# Editing a minibinder against a bacterial VCBS repeat-containing protein

The starting design is a 93-residue minibinder that lays four strands and their neighbouring loops against a bacterial VCBS repeat-containing protein, or possibly one domain of it. All structures and binding outcomes described here come from computation, not experiment.

Target sequence: MPYAKRYLQTKKMKKSITIFTILICLTGFRQSELILPNTGETLEDLIPDNWKLLDATSGDLNQDGISDLVFAIQKTDRKNIKLNDGVGADTIDLNPRILAIYFGTKTEGFNKQLVSEDFIILRDSPSMDEPFEGFSINKNGILDINFRFWYSAGSWSMSNHKYRFRFQNNEFALIGYDSNEAHRATGEITDYSINFLTKKMKISKGNFSNDEAESVEWKEFHLEKLLTIKSIKKPFELAFNGIYL

Starting design: MNIDIFPNAVFARVGNFYARFSLEDQKAAVLVTSSSDIRFRRISARDAVEKYGGSLSEEEKEIIYRAALYARDNFSGFPEEVKESIEILKSLR

Backbone model:
């Protein structure tokens, strides 16, 4: 009998944990999914009050012949603007940023396709330049999302980054990544070029002072499944073959 | 638009345009990127002025001019071709 009572108590506790977990998941809705409308007719219709536009572009992402919309917005809550008395910018805007993608419809509207609260990184240091460099969509529907790092103090490295996404299998799959990095004091340069379809990475090293690359290395890698905007979540945090995506 | 001055180098960036003057290496270098290809491509100072100078704002031109002027005034020993490159870049202003 004591074992049966203990078993029943454990089983009751597991039910309570399950119910609590479900409630946490239900109350864990991301604020951006509740703020952004499911549909709208224009970009202006899609941007909530108290948010400002950072960038927008249009193009045919899903290859249905209808123009689609990509944009990034940042909240305008004054409570999230921090003063800086030290070196660098006088203020730091810590308001959240949202990446949104809407597909165009035949009836001159847009339907929400993707929302990310994490992919458009903040300028969260007073010595940091704006890191988000905007979007582009090419003629084949490839979405580029661009970043730049430049700090006025604490680091002499600078870098540019391009993430290339293609819409496939109802996801935005990472098909390419390019970066360059330069050390401003020494002139050292490193370039990365990754093709996730061929699973090859090119690493080129050189210097501003030299006409030719000092070295070029090719690596092959294994990747069972393409990364996506959602699986990356926040850029520059996923370890990948010696770099961070 | 960024400029940094080091004991042995000056580095400047405006948009996709990069200039570096190295005392240690005795070089003046201009590199560019583009929206379609972010990899660095080296160009001559003359091409920088003649082909890209028109796309720079007056503020952007001033940044490159100040970097080149600093290198001319504060670094010594440059070969003549580097001195010429510096003067060409200064002509943006």

The binder's Phe6, Phe11, Tyr18, Ala29 and Leu31 cover a largely hydrophobic target surface that includes Trp150, Trp156, Met158 and Phe208. Its Arg20 hydrogen-bonds to the backbone of the target loop from Arg184 to Thr186, while its Ile38 and Phe40 rest on the target's strands. Binder residues Asp4, Arg13 and Arg42 form salt bridges with target Arg184, Asp129 and Asp211, respectively.

Each step is compared with the parent sequence, the best design up to that point.

## Step 1: F6Y+R20F+D25H

These edits are expected to leave binding about the same, and the parent sequence stays. Binder Tyr6 touches the same residues as the phenylalanine did. Phe20 gives up arginine's hydrogen bonds but still lies against the target loop and Phe208, and His25 trades a hydrogen bond to target Ser209 for packing. Ring contacts may compensate for the lost polar ones.

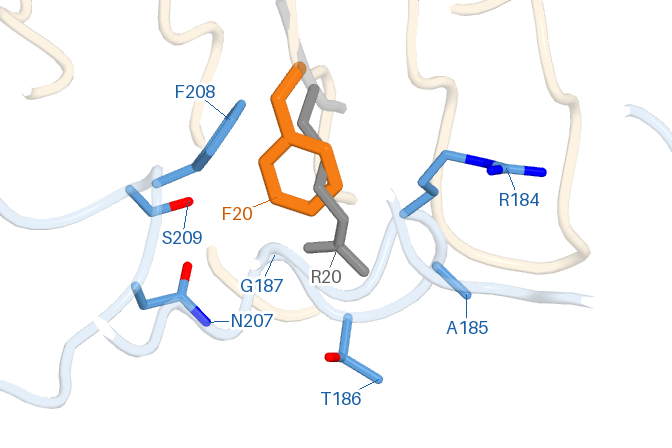
R20F beside target Arg184 to Gly187 and Asn207 to Ser209, with the old side chain gray, the new one orange and the target's residues blue. Only one of the repeated predictions is pictured each time, with dashes for its possible hydrogen bonds; the text counts only contacts that most of the models share.

## Step 2: L23A+T33R+I38V+E60D

This set is predicted to improve binding and becomes the parent sequence. Binder Thr33 only grazed the target, whereas the longer, positively charged Arg33 reaches a salt bridge with target Glu133 and a hydrogen bond with Asn160, despite the nearby Arg148. Val38 covers much the same strand surface as isoleucine, its backbone now bonding to target Asn160 instead of Asn180. Binder positions 23 and 60 make no lasting contact, so Arg33 is a plausible, though not isolated, source of the gain.

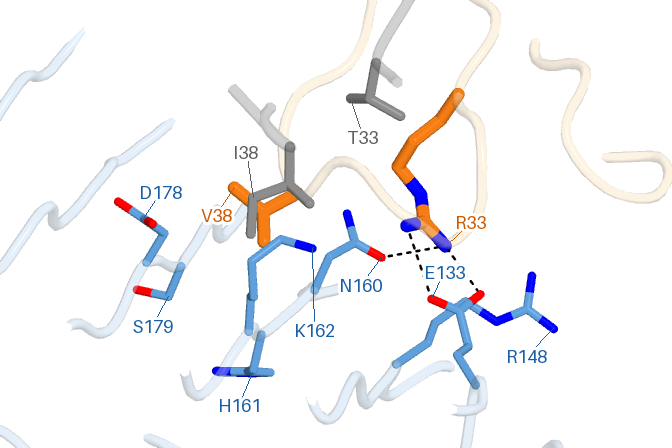
I38V and T33R with target Glu133, Arg148, Asn160 to Lys162, Asp178 and Ser179.

## Step 3: F17L+R20W+F21Y+R33T

The result is expected to be a weaker binder and is discarded. Restoring threonine at binder position 33 removes the links to target Glu133 and Asn160. Trp20 keeps a hydrogen bond to the backbone of target Ala185 and adds packing against Phe208 and Ser209, while binder positions 17 and 21 stay off the interface. The loss of Arg33 may outweigh anything the tryptophan offers.

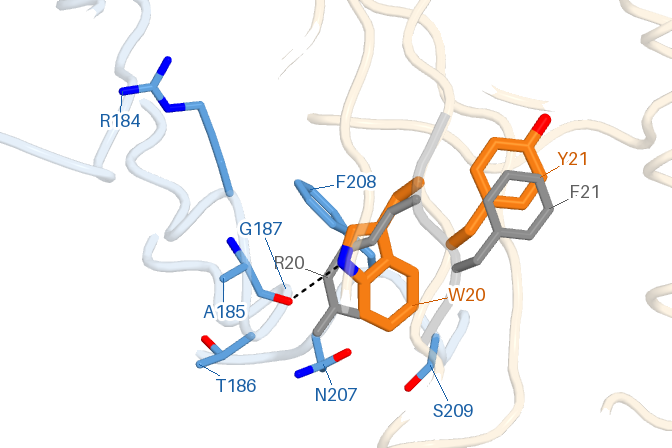
R20W and F21Y near target Arg184 to Gly187 and Asn207 to Ser209.

## Step 4: D4A+R33Q+F40L

Binding is predicted to weaken, so the parent sequence stands. Binder Ala4 cannot form the salt bridge to target Arg184, and neutral Gln33 bonds to target Arg148 instead of pairing with Glu133. The smaller Leu40 keeps target Phe208 but loses Met158 and Asn180. Any of these losses could contribute.

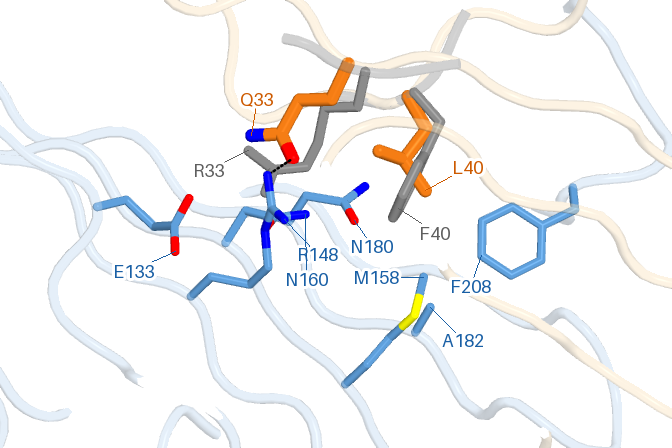
F40L and R33Q with target Glu133, Arg148, Met158, Asn160, Asn180 and Phe208.

## Step 5: D25K+S36G+K90M

The combination is expected to help and is carried forward. The backbone of binder Gly36 keeps its hydrogen bond to target Lys162 and adds one to Glu133, perhaps because glycine allows loop shapes that serine disfavors. Lys25 rests on target Ser209 where aspartate had hydrogen-bonded, and Met90 sits in a helix away from the interface. The binder's unedited Arg39 also gains a salt bridge to target Asp178.

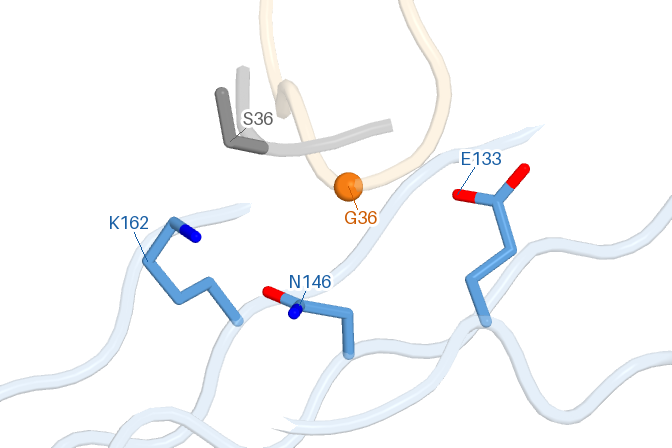
S36G beside target Glu133, Asn146 and Lys162.

## Step 6: R20W+Q26L+R39N+A48L

This design is expected to be a stronger binder and replaces the parent sequence. Binder Trp20 packs against target Thr186, Gly187 and Phe208 while bonding to the backbone of Arg184 and Ala185; an indole offers both a broad face and a hydrogen-bond donor. Asn39 exchanges salt bridges with target Asp178 and Asp191 for a hydrogen bond to Asn180. Leu26 and Leu48 form no persistent contact, and the contacts alone do not explain the gain. Still, R20W succeeding alongside Arg33 suggests that it was not the main liability in step 3.

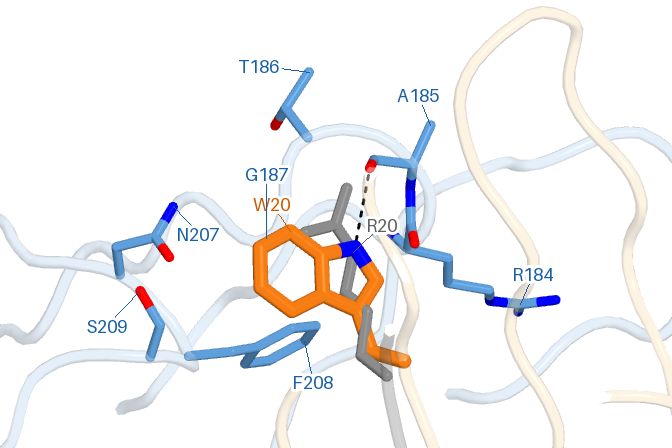
R20W against target Arg184 to Gly187 and Asn207 to Ser209.

## Step 7: F6L+A9E+F11Y+N39Y

These edits are predicted to impair binding severely and are dropped. Binder Leu6 loses contact with target Arg184, but Glu9 and Tyr11 keep their predecessors' partners, and Tyr39 bonds to target Asp178 and the Tyr192 backbone. The contacts hardly account for so large a fall. Placing a charge and a hydroxyl near the hydrophobic surface may carry a desolvation cost.

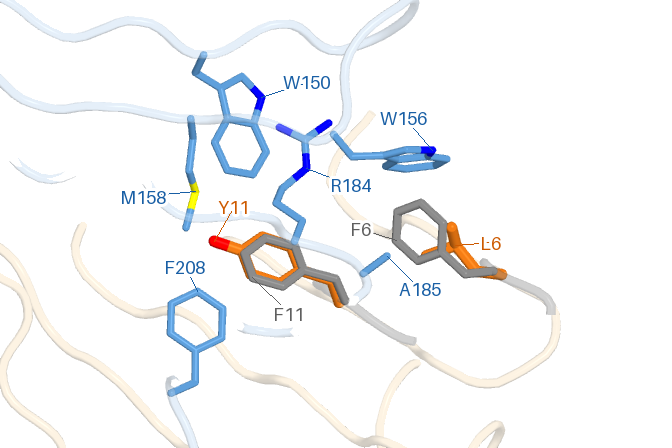
F11Y and F6L with target Trp150, Trp156, Met158, Arg184, Ala185 and Phe208.

## Step 8: A9P+R13Q+R33E

This variant is expected to be a far weaker binder and is rejected. It cannot be placed reliably on the target, so its contacts are unknown. Chemically, binder Gln13 lacks the charge that paired with target Asp129, Glu33 could repel target Glu133, and Pro9 could distort its own strand.

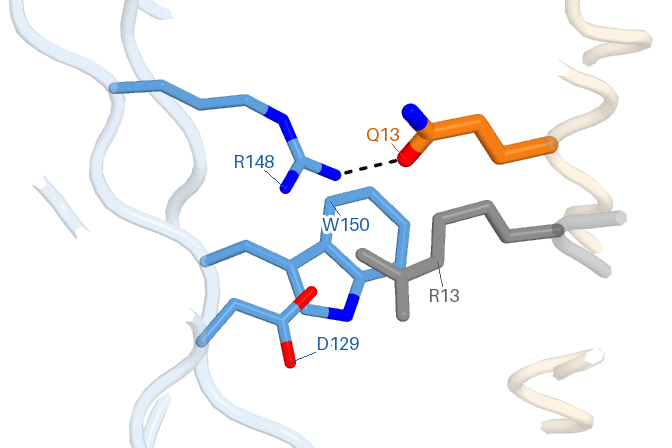
R13Q with target Asp129, Arg148 and Trp150.

## Step 9: F6V+F11D+R33N

A large weakening of binding is predicted, and the parent sequence is kept. Binder Val6 retains its partners. Asp11 gains a salt bridge to target Arg184 but no longer covers Met158 or Phe208, and the short Asn33 loses target Glu133 and only brushes Asn160. The new ion pair apparently cannot offset these changes.

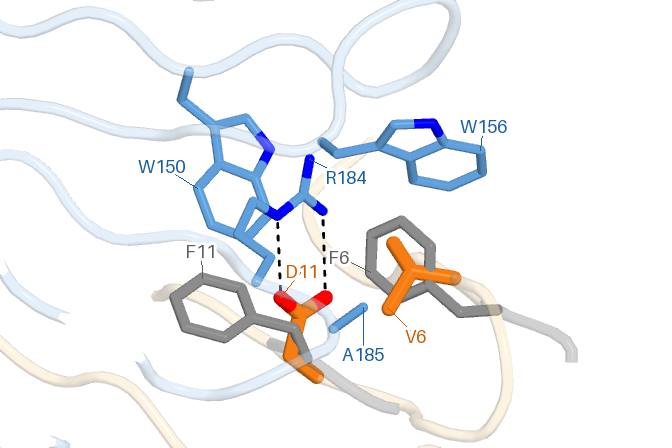
F6V and F11D near target Trp150, Trp156, Arg184 and Ala185, with the old binder superimposed on the new pose.

## Step 10: F11N+R33H+D37N+F40A

The set is expected to hurt greatly and is not retained. Binder Asn11 replaces broad aromatic packing with a hydrogen bond to the target's Arg184 backbone. His33 still bonds to target Asn160 but has no salt bridge to Glu133. Ala40 loses target Met158 and Asn180, and Asn37 drops a marginal contact. Losing both rings and the ion pair together is a likely cause.

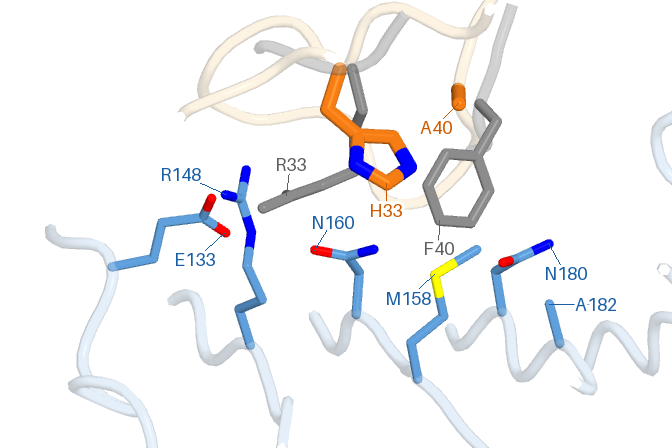
R33H and F40A with target Glu133, Arg148, Met158, Asn160, Asn180 and Ala182.

## Step 11: F11H+A29G+L31G+F40Y

Binding is predicted to be much weaker, leaving the parent sequence in place. Binder His11 loses target Trp150, and Tyr40 keeps Met158 but not Asn180. The glycines remove most of the packing that binder Ala29 and Leu31 gave target Phe208. Glycine is also a poor strand former, so the binder's sheet may suffer.

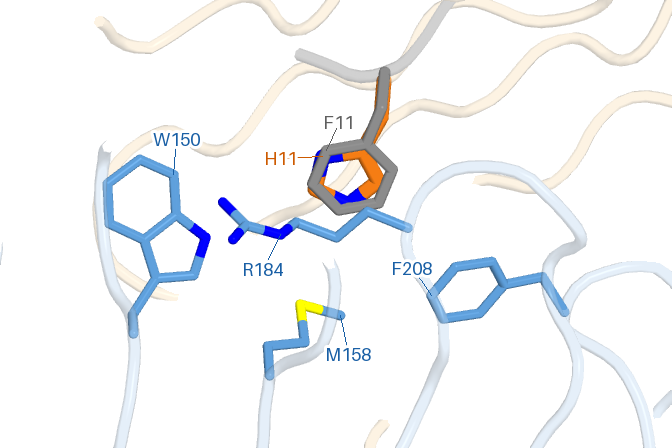
F11H with target Trp150, Met158, Arg184 and Phe208.

## Step 12: F11G+Y18L+S35R+F40Q

Little change in binding is expected, and the parent sequence remains. Binder Gly11 loses all of phenylalanine's packing, but Leu18 reaches target Phe208 as well as Met158. Arg35 bonds to the backbone of target Glu133, and Gln40 trades packing for a hydrogen bond to Asn180. These gains may compensate. Neither binder Phe11 nor Phe40 appears indispensable, so their removal alone need not explain the earlier declines.

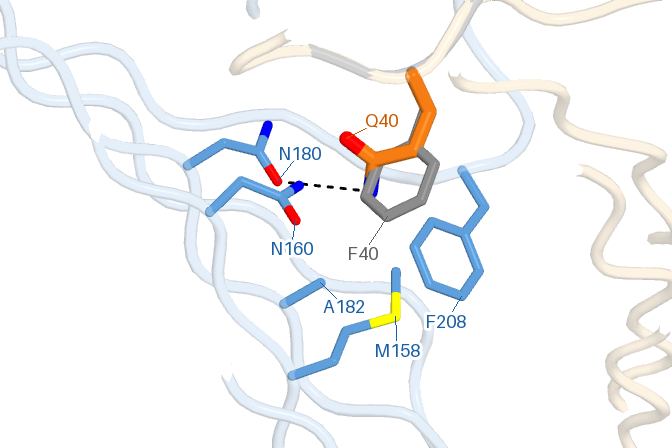
F40Q with target Met158, Asn160, Asn180, Ala182 and Phe208.

## Step 13: F6Y+R13N+R33N+G36T

Together these are predicted to impair binding sharply, and none is kept. Binder Tyr6, tolerated in step 1, adds a hydrogen bond to target Arg184. However, Asn13 and Asn33 lose the salt bridges to target Asp129 and Glu133, and Thr36 loses the backbone bonds to Glu133 and Lys162. This loss of polar anchors probably dominates.

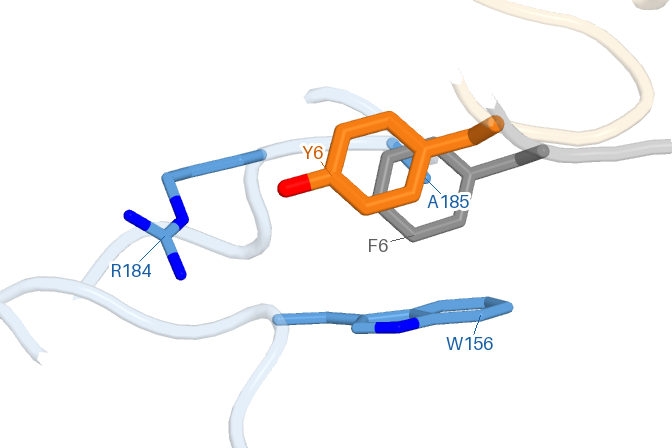
F6Y beside target Trp156, Arg184 and Ala185.

## Step 14: Y18F+K27R+V38R+F40I

The edits are expected to hurt substantially and are set aside. Binder Phe18 still covers target Met158, Arg27 adds a bond to the Ser209 backbone, and Ile40 loses Met158. Arg38 pairs with target Asp178 but approaches the positively charged Arg164 and gives up valine's other strand contacts. Binder Gly36 also loses its bond to target Glu133, suggesting that the bulky arginine unsettles the loop.

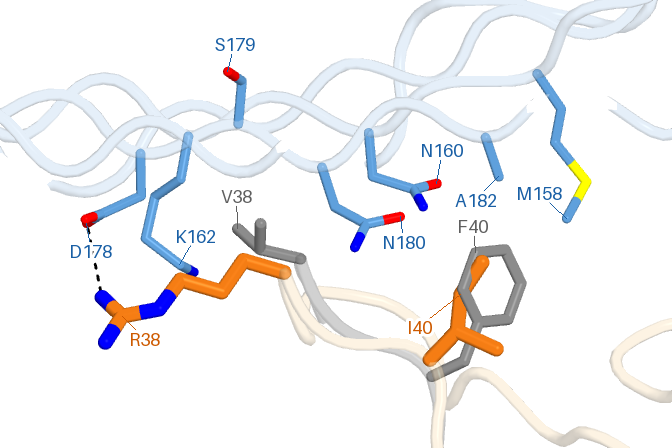
V38R and F40I with target Met158, Asn160, Lys162 and Asp178 to Asn180.

## Step 15: F6L+A9W+Y18N+R33F

A far weaker binder is expected, so the parent sequence is unchanged. Binder Trp9 spreads over target Trp156, Arg184 and Ala185, while Leu6 retains only Trp156. Asn18 leaves target Met158, and Phe33 contacts that methionine instead of Glu133 and Asn160. The added aromatic packing seems a poor substitute for what is lost.

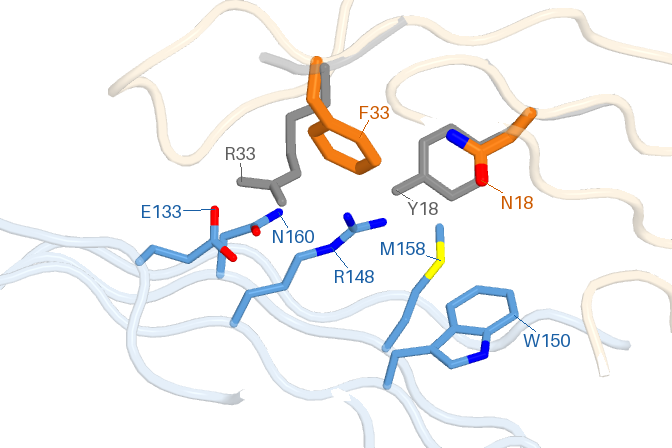
R33F and Y18N with target Glu133, Arg148, Trp150, Met158 and Asn160.

## Step 16: A9V+R33S+S35P+V38R

This combination is predicted to weaken binding greatly and is discarded. Binder Val9 still touches target Ala185, and Pro35 rests on Glu133. Ser33 bonds to target Asn160 and Arg148, but both the salt bridge and the Gly36 bond to target Glu133 disappear. Arg38 again pairs with target Asp178 near Arg164 while losing packing, which likely compounds the damage.

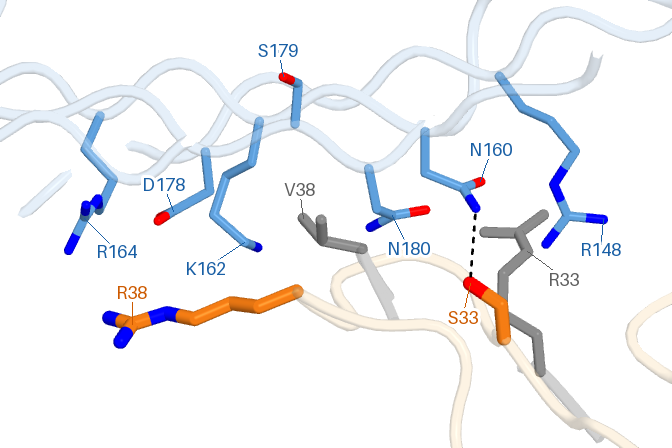
V38R and R33S with target Arg148, Asn160, Lys162, Arg164 and Asp178 to Asn180.

## Step 17: L31F+R33S+S35P+G36S

These edits are expected to hurt, and the parent sequence is retained. Binder Phe31 contacts target Phe208 as leucine did, although Ala29 no longer does. The Pro35 backbone takes over the bond to target Lys162, but neither Ser33 nor Ser36 holds Glu133. The decline is smaller than in step 16, possibly because binder Val38 is intact.

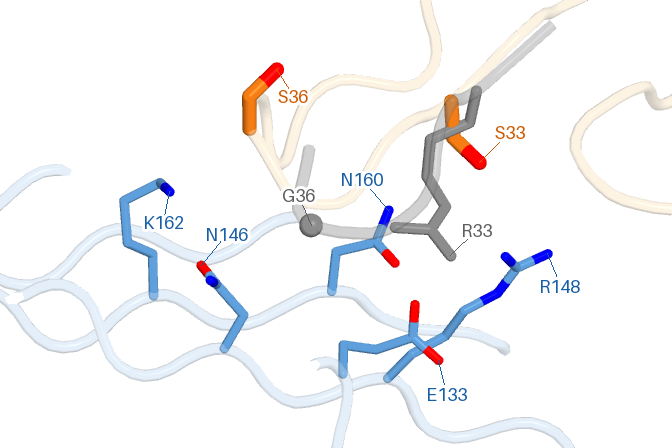
R33S and G36S with target Glu133, Asn146, Arg148, Asn160 and Lys162.

## The final design

The best design is the product of step 6 and carries the edits of steps 2, 5 and 6. It is predicted to bind far better than the start, with a confidently modelled interface.

Final sequence: MNIDIFPNAVFARVGNFYAWFSAEKLKAAVLVRSSGDVNFRRISARDLVEKYGGSLSEEDKEIIYRAALYARDNFSGFPEEVKESIEILMSLR

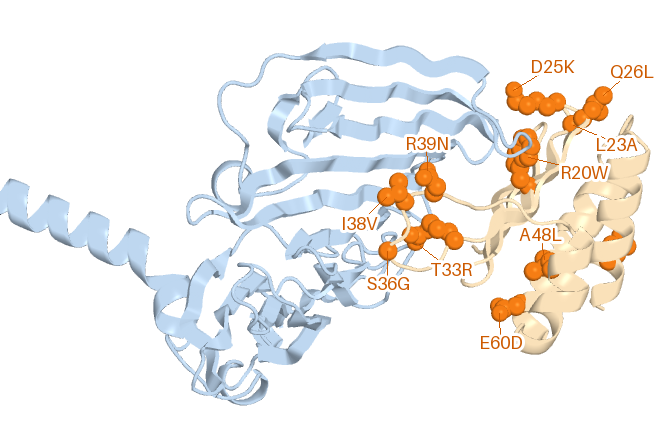
The whole final complex, with the target pale blue, the binder pale orange and side chains that differ from the start as orange spheres.

## What the predictions favor

The most consistent preference is for arginine at binder position 33, whose length and charge suit target Glu133 and Asn160. Every step that replaces it is predicted to weaken binding, though always alongside other edits. In the same loop, the predictions favor glycine at 36 for backbone bonding and compact valine at 38 for packing on the target's strands.

On the binder's sheet, they favor tryptophan at 20 against the target's Arg184 loop, with phenylalanine at 6, alanine at 29 and leucine at 31 covering target Trp156 and Phe208. Phenylalanines at 11 and 40 cover target Met158, although step 12 suggests that they can be exchanged when neighbours compensate. Binder Asp4, Arg13 and Arg42 supply complementary charges for target Arg184, Asp129 and Asp211.

The predictions argue against combinations that strip the binder's arginines at 13 and 33, put arginine at 38, replace both 29 and 31 with glycine, or introduce acidic side chains at 9 or 11.